A protein surface that mixes charged side chains with exposed hydrocarbon poses two chemical problems at once. A binder must cover the nonpolar patches, and it must also accommodate charges that are already well solvated by water. The largely helical site considered here, on large ribosomal subunit protein uL29c from Geodia barretti, is such a surface. Every structure below is predicted, and every judgment of binding is computed from those structures rather than measured.

The target sequence is: MHITEVRELDNVELYRELSQQERALMNLRFQKTTRQLTNTNALRDTRRTIARIHTVLKERQIVRDLGLDESSS

The starting binder, a 90-residue minibinder, is: SKEARKKRLIKRFVRAMTDAQDVIAIADPEGKHEKANGQIDDLMKSRKFAEAISALEALGAVADLSDDEREDFDDHVEEAKELLAEIEAV

The binder's first helix runs along the target from L68 and V63, past E59 and T55, to R48 and R52. Its second helix meets target K58, I62 and D65, and the stretch that follows covers L66. Mutations always refer to the binder, and each design is compared with the parent sequence, meaning the best one found up to that point.

The first design carries D64V, in a loop where the aspartate has no persistent contact with the target. Predicted binding is essentially unchanged. The valine makes no lasting contact either, so the parent sequence stands.

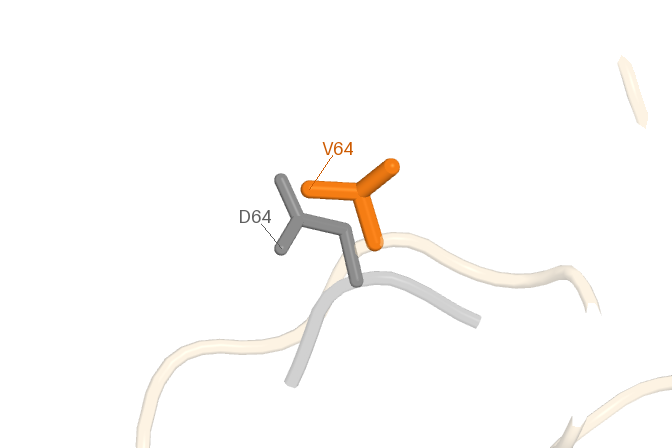
D64V, with no target residue near enough to draw; close-ups show the old side chain in gray, the new one in orange and target residues in blue. Throughout, dashed lines are the polar contacts of just the one model drawn; the description keeps to bonds found in a majority of the models.

The next design combines I26E and R47K. In the first helix, I26 rests against target R48 and R52, while the binder's R47, in a loop, touches target L66 and hydrogen-bonds to its backbone. The pair is computed to be favorable and becomes the parent sequence. E26 still lies against the arginines and adds a salt bridge to R52. K47 keeps the L66 contact without the hydrogen bond, and binder T18 loses its hydrogen bond to target E59. Charge pairing is a plausible source of the gain, although this design cannot separate the mutations.

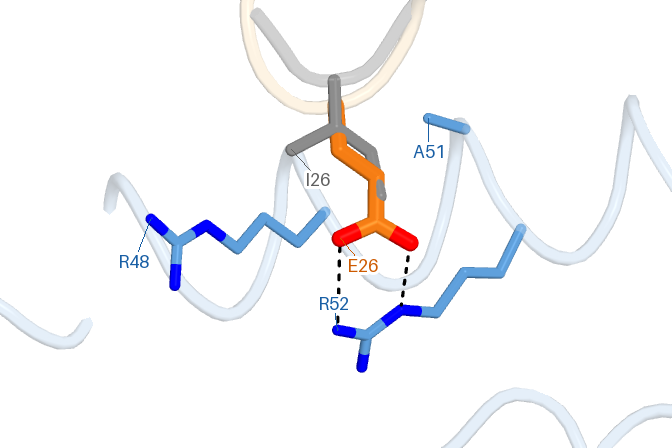
I26E beside target R48, A51 and R52.

E26D shortens the glutamate that lies against R48 and pairs with R52, while preserving its charge. This design is predicted to bind much worse. The aspartate only grazes R48 and forms no salt bridge, suggesting that the carboxylate needs glutamate's additional methylene to reach its partner.

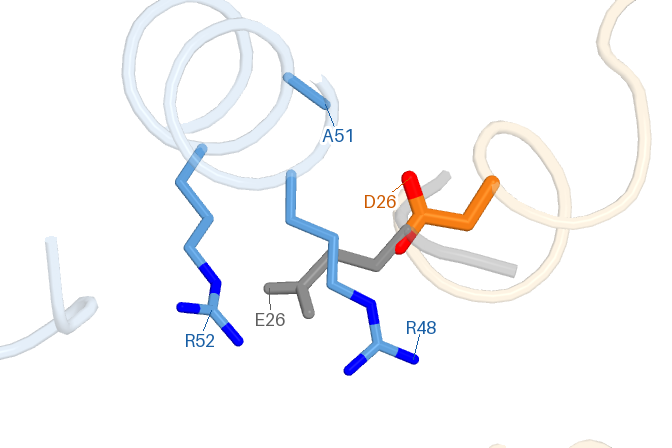
E26D with target R48, A51 and R52.

K11E and D41S are introduced together. K11, in the first helix, contacts target V63 and L68 and hydrogen-bonds to the L68 backbone; D41, in the second, contacts I62 and forms a salt bridge with K58. The predicted effect is negative. E11 retains only the L68 contact, and S41 touches K58 and I62 without the ion pair, although the T18 hydrogen bond returns. Either mutation could be responsible, since each removes a polar interaction.

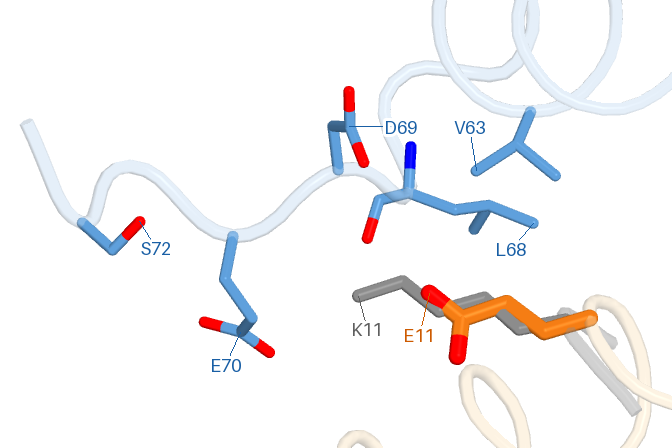
K11E near target V63, L68, D69 and E70.

Another pair, K7Q and D41E, alters a first-helix lysine lying on target L68 and the aspartate paired with K58. Computed binding stays about level, and the parent sequence is retained. Q7 still touches L68, while E41 contacts K58 and I62 but forms no salt bridge. Unless the mutations offset each other, that bridge is dispensable, which points tentatively to K11E as the costlier change in the preceding design.

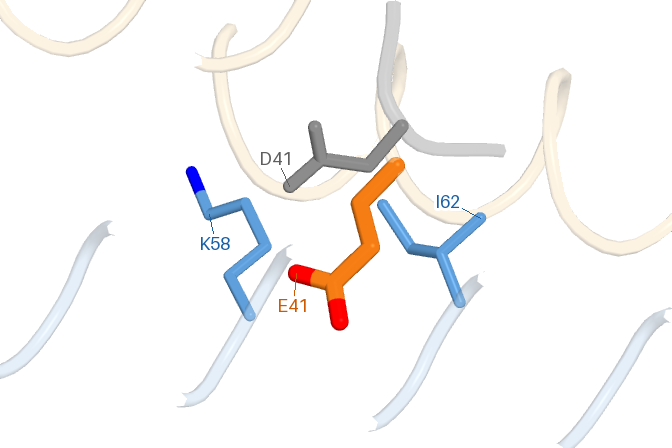
D41E beside target K58 and I62.

E26L puts a hydrophobic side chain in place of the glutamate that bridges to R52. The result is a poorer predicted binder. Leucine lies against R48 but loses R52, and regaining the T18 hydrogen bond does not compensate. Nonpolar contact with an arginine's stem appears to be an inadequate substitute for charge pairing.

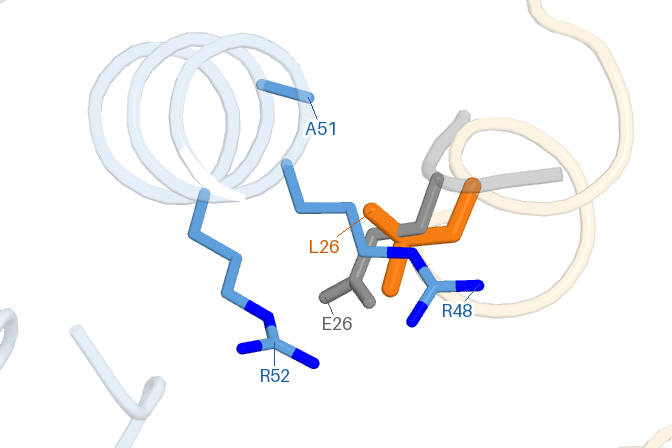
E26L among target R48, A51 and R52.

E26Q, which turns the same carboxylate into an amide, is combined with P29A, at a loop proline that only brushes the target's R47. Together they are predicted to weaken binding greatly. Q26 touches R48 but not R52, and A29 has no stable contact. Because glutamine has about the reach of glutamate, the missing charge is a likely cause, but removing the proline may also contribute.

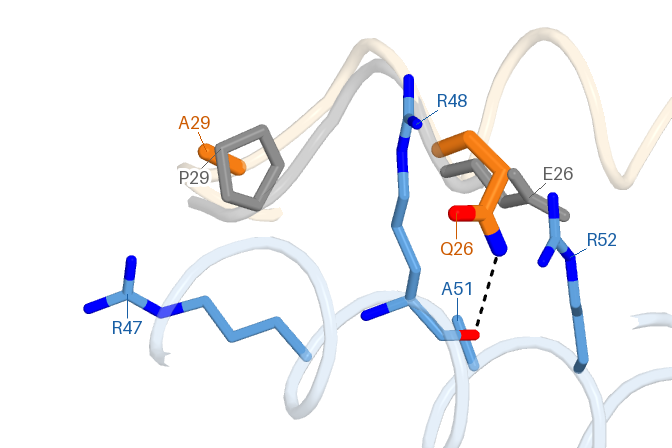
E26Q and P29A with target R47, R48, A51 and R52.

P29E changes only that proline, with its marginal contact to the target's R47. This mutation is predicted to strengthen binding and joins the parent sequence. E29 lies against the arginine and forms a salt bridge with it. The gain probably comes from giving a partner to a positive charge that the binder had scarcely engaged.

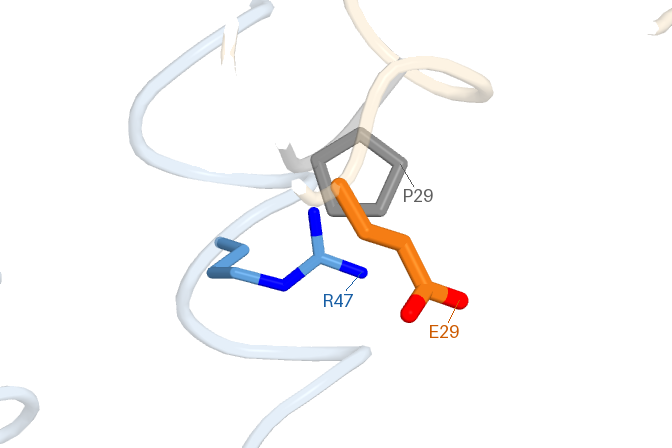
P29E beside target R47.

D22L replaces a first-helix aspartate that touches target T55 and hydrogen-bonds to it. The design is a better predicted binder and is adopted as the parent sequence. L22 keeps the T55 contact and extends to target I3, A51 and R52. Elsewhere, the T18 hydrogen bond to E59 re-forms, and binder V14 loses contact with target V63. The surroundings of L22 offer considerable hydrocarbon surface, including the threonine methyl and the arginine stem, and covering it seems to be worth more than the aspartate's hydrogen bond.

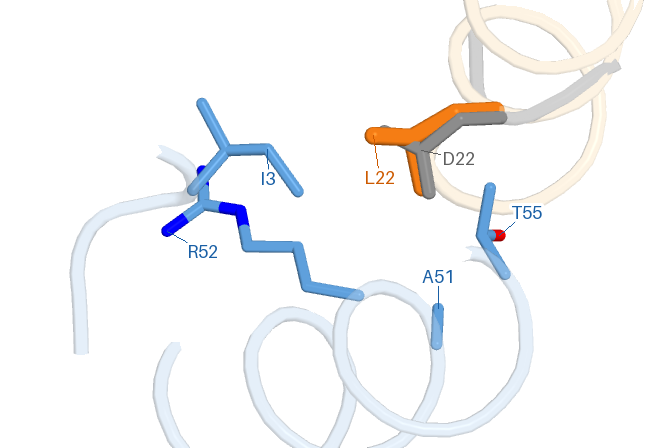
D22L among target I3, A51, R52 and T55.

K47R restores the binder's original arginine where lysine now touches target L66. The predicted effect is neutral, so K47 stays. The arginine recovers the hydrogen bond to the L66 backbone, evidently to little advantage. This result implies that I26E supplied the gain when it was paired with R47K.

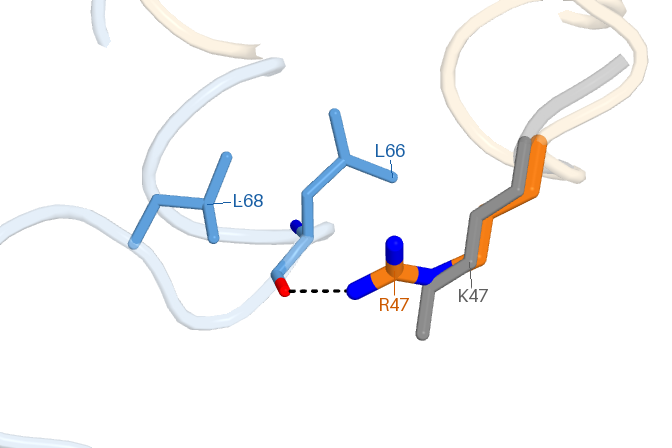
K47R near target L66 and L68.

Q21W places a large aromatic group in the first helix, where the parent's glutamine hydrogen-bonds to target K58. The mutation is computed to be unfavorable. Tryptophan loses that bond and makes only glancing contact with T55. Binder V14 gains contacts with E59 and V63, but T18 loses its hydrogen bond. The ring apparently finds too little surface to repay the polar interactions given up.

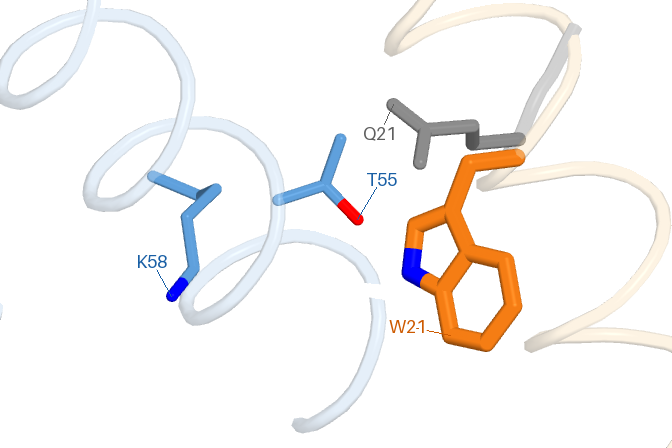
Q21W beside target T55 and K58.

V14L enlarges a first-helix valine that rests on target I62. The design is predicted to bind about as well as the parent sequence, which is kept. L14 reaches V63 as well as I62, but binder K11 loses its own contact with V63, so the packing may simply be redistributed.

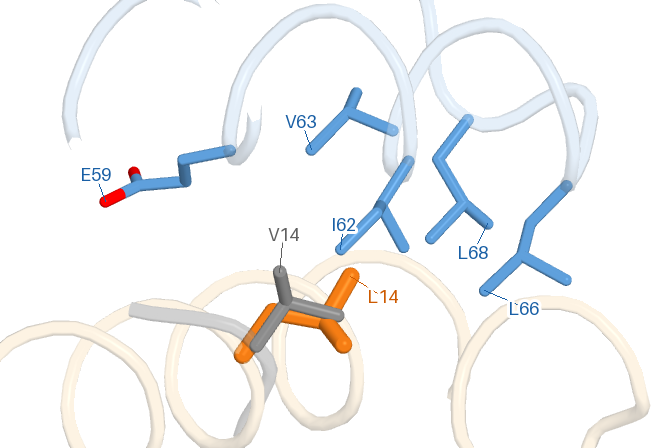
V14L with target E59, I62, V63, L66 and L68.

E26P substitutes proline for a glutamate that, in the current parent, forms salt bridges with both R48 and R52. Its predicted effect is negative. P26 touches R48 and A51 but cannot pair with a charge; V14 gains contacts with E59 and V63, while the T18 hydrogen bond disappears. The lost salt bridges probably matter, and proline, lacking a backbone NH, may also disturb the helix.

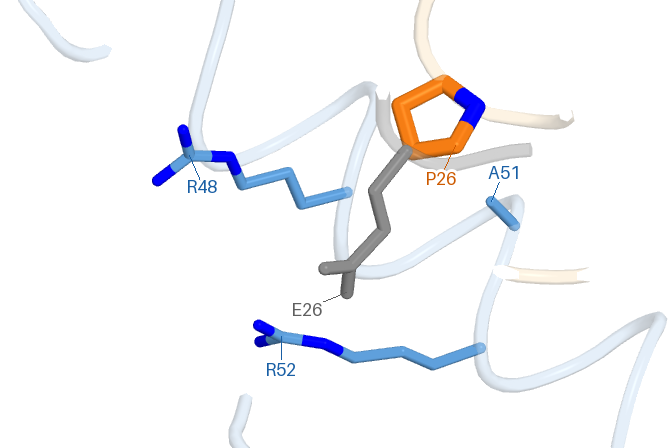
E26P with target R48, A51 and R52.

K11R exchanges one basic residue for another where lysine contacts V63 and L68 and hydrogen-bonds to the L68 backbone. Predicted binding hardly moves, and the lysine is retained. Arginine reproduces all of these interactions, consistent with a position that accepts either long hydrogen-bond donor.

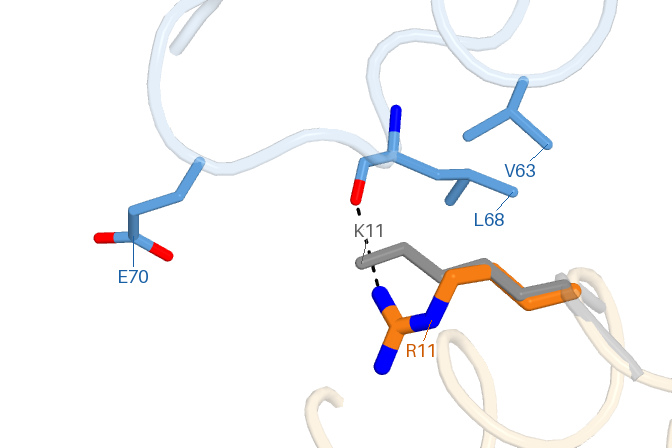
K11R near target V63, L68 and E70.

M44F replaces a second-helix methionine that lies against target I62. This design is predicted to bind worse. Phenylalanine still touches I62, but neighboring binder K45 no longer does. A rigid ring may fit less readily here than the flexible methionine.

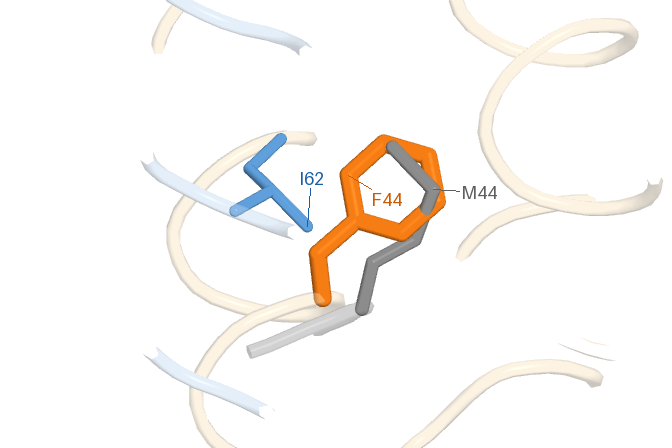
M44F against target I62.

V62A trims the binder's V62, a third-helix residue with no sustained target contact. The change is computed to be neutral and is not kept. Alanine likewise makes no steady contact, leaving little reason for the interface to respond.

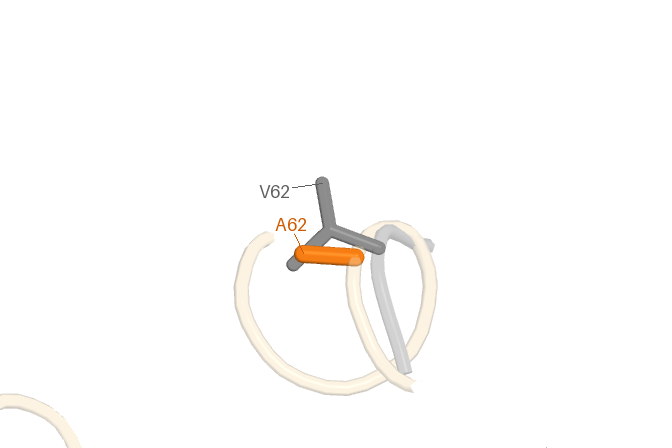
V62A, with no target residue close enough to be drawn.

K7E and E26A together alter the lysine on target L68 and the glutamate paired with R48 and R52. The combination is predicted to weaken binding. E7 maintains the L68 contact, whereas A26 scarcely reaches R48 and has no salt bridges. That loss fits the other substitutions at position 26, though a cost from reversing the charge at position 7 cannot be excluded.

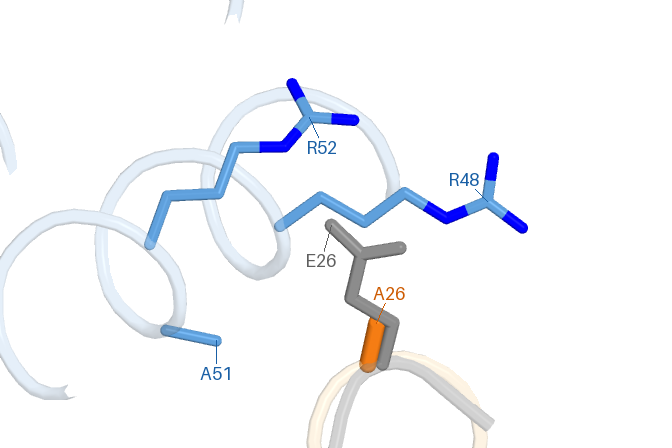
E26A beside target R48, A51 and R52.

M44Y offers a hydroxyl-bearing ring in place of the methionine on target I62. It gives a poorer predicted binder. Tyrosine keeps the I62 contact, but binder K11 and Q21 lose their hydrogen bonds to target L68 and K58, and K45 no longer packs against D65. As with phenylalanine, the losses appear at other residues, suggesting that an aromatic ring here shifts how the binder sits.

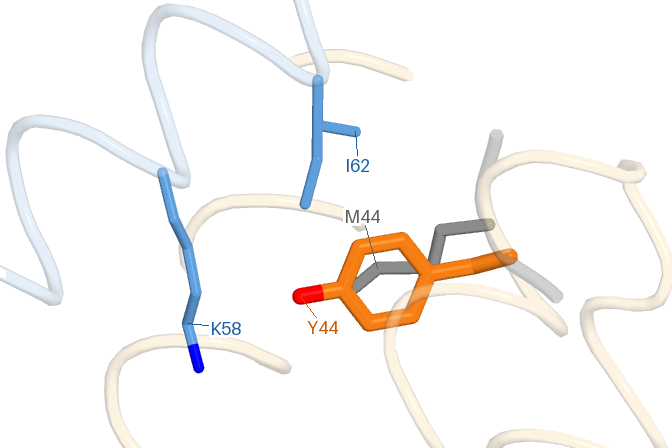
M44Y near target K58 and I62.

The best design overall carries D22L, I26E, P29E and R47K. It is predicted to bind far better than the starting binder, with a confidently modelled interface.

Its sequence is: SKEARKKRLIKRFVRAMTDAQLVIAEADEEGKHEKANGQIDDLMKSKKFAEAISALEALGAVADLSDDEREDFDDHVEEAKELLAEIEAV

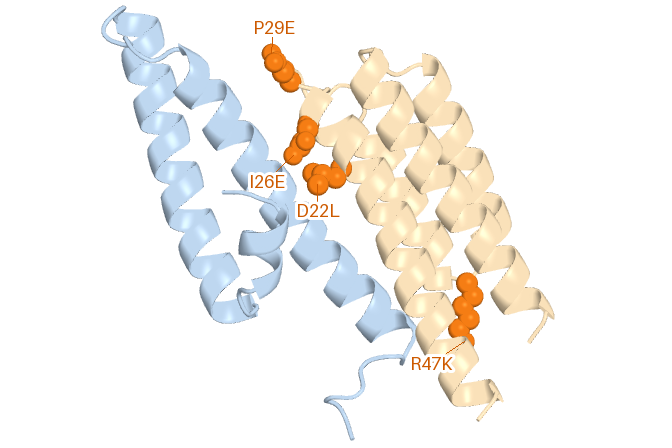
The final complex, with the target in pale blue, the binder in pale orange and the side chains that differ from the start as orange spheres.

For this target, the predictions favor acidic side chains opposite the arginine cluster: glutamate at binder position 26 for R48 and R52, and at position 29 for the target's R47. Position 26 appears to need both length and charge, since every design with a shorter or uncharged replacement is a poorer predicted binder. One helical turn away, position 22 favors leucine over aspartate against target I3, A51, R52 and T55.

Along the rest of the interface, the predictions favor keeping a hydrogen-bonding glutamine at position 21 for target K58, a flexible methionine at 44 for I62, and lysine or arginine at 11 for V63 and L68. Valine and leucine serve equally at 14, as do lysine and arginine at 47. The salt bridges from binder R15, D19 and K45 to target E59, R7 and D65 persist in the final model, but no mutation tests them. The changes to avoid are tryptophan at 21, aromatic rings at 44, loss of the glutamate at 26 and, less certainly, an acidic residue at 11.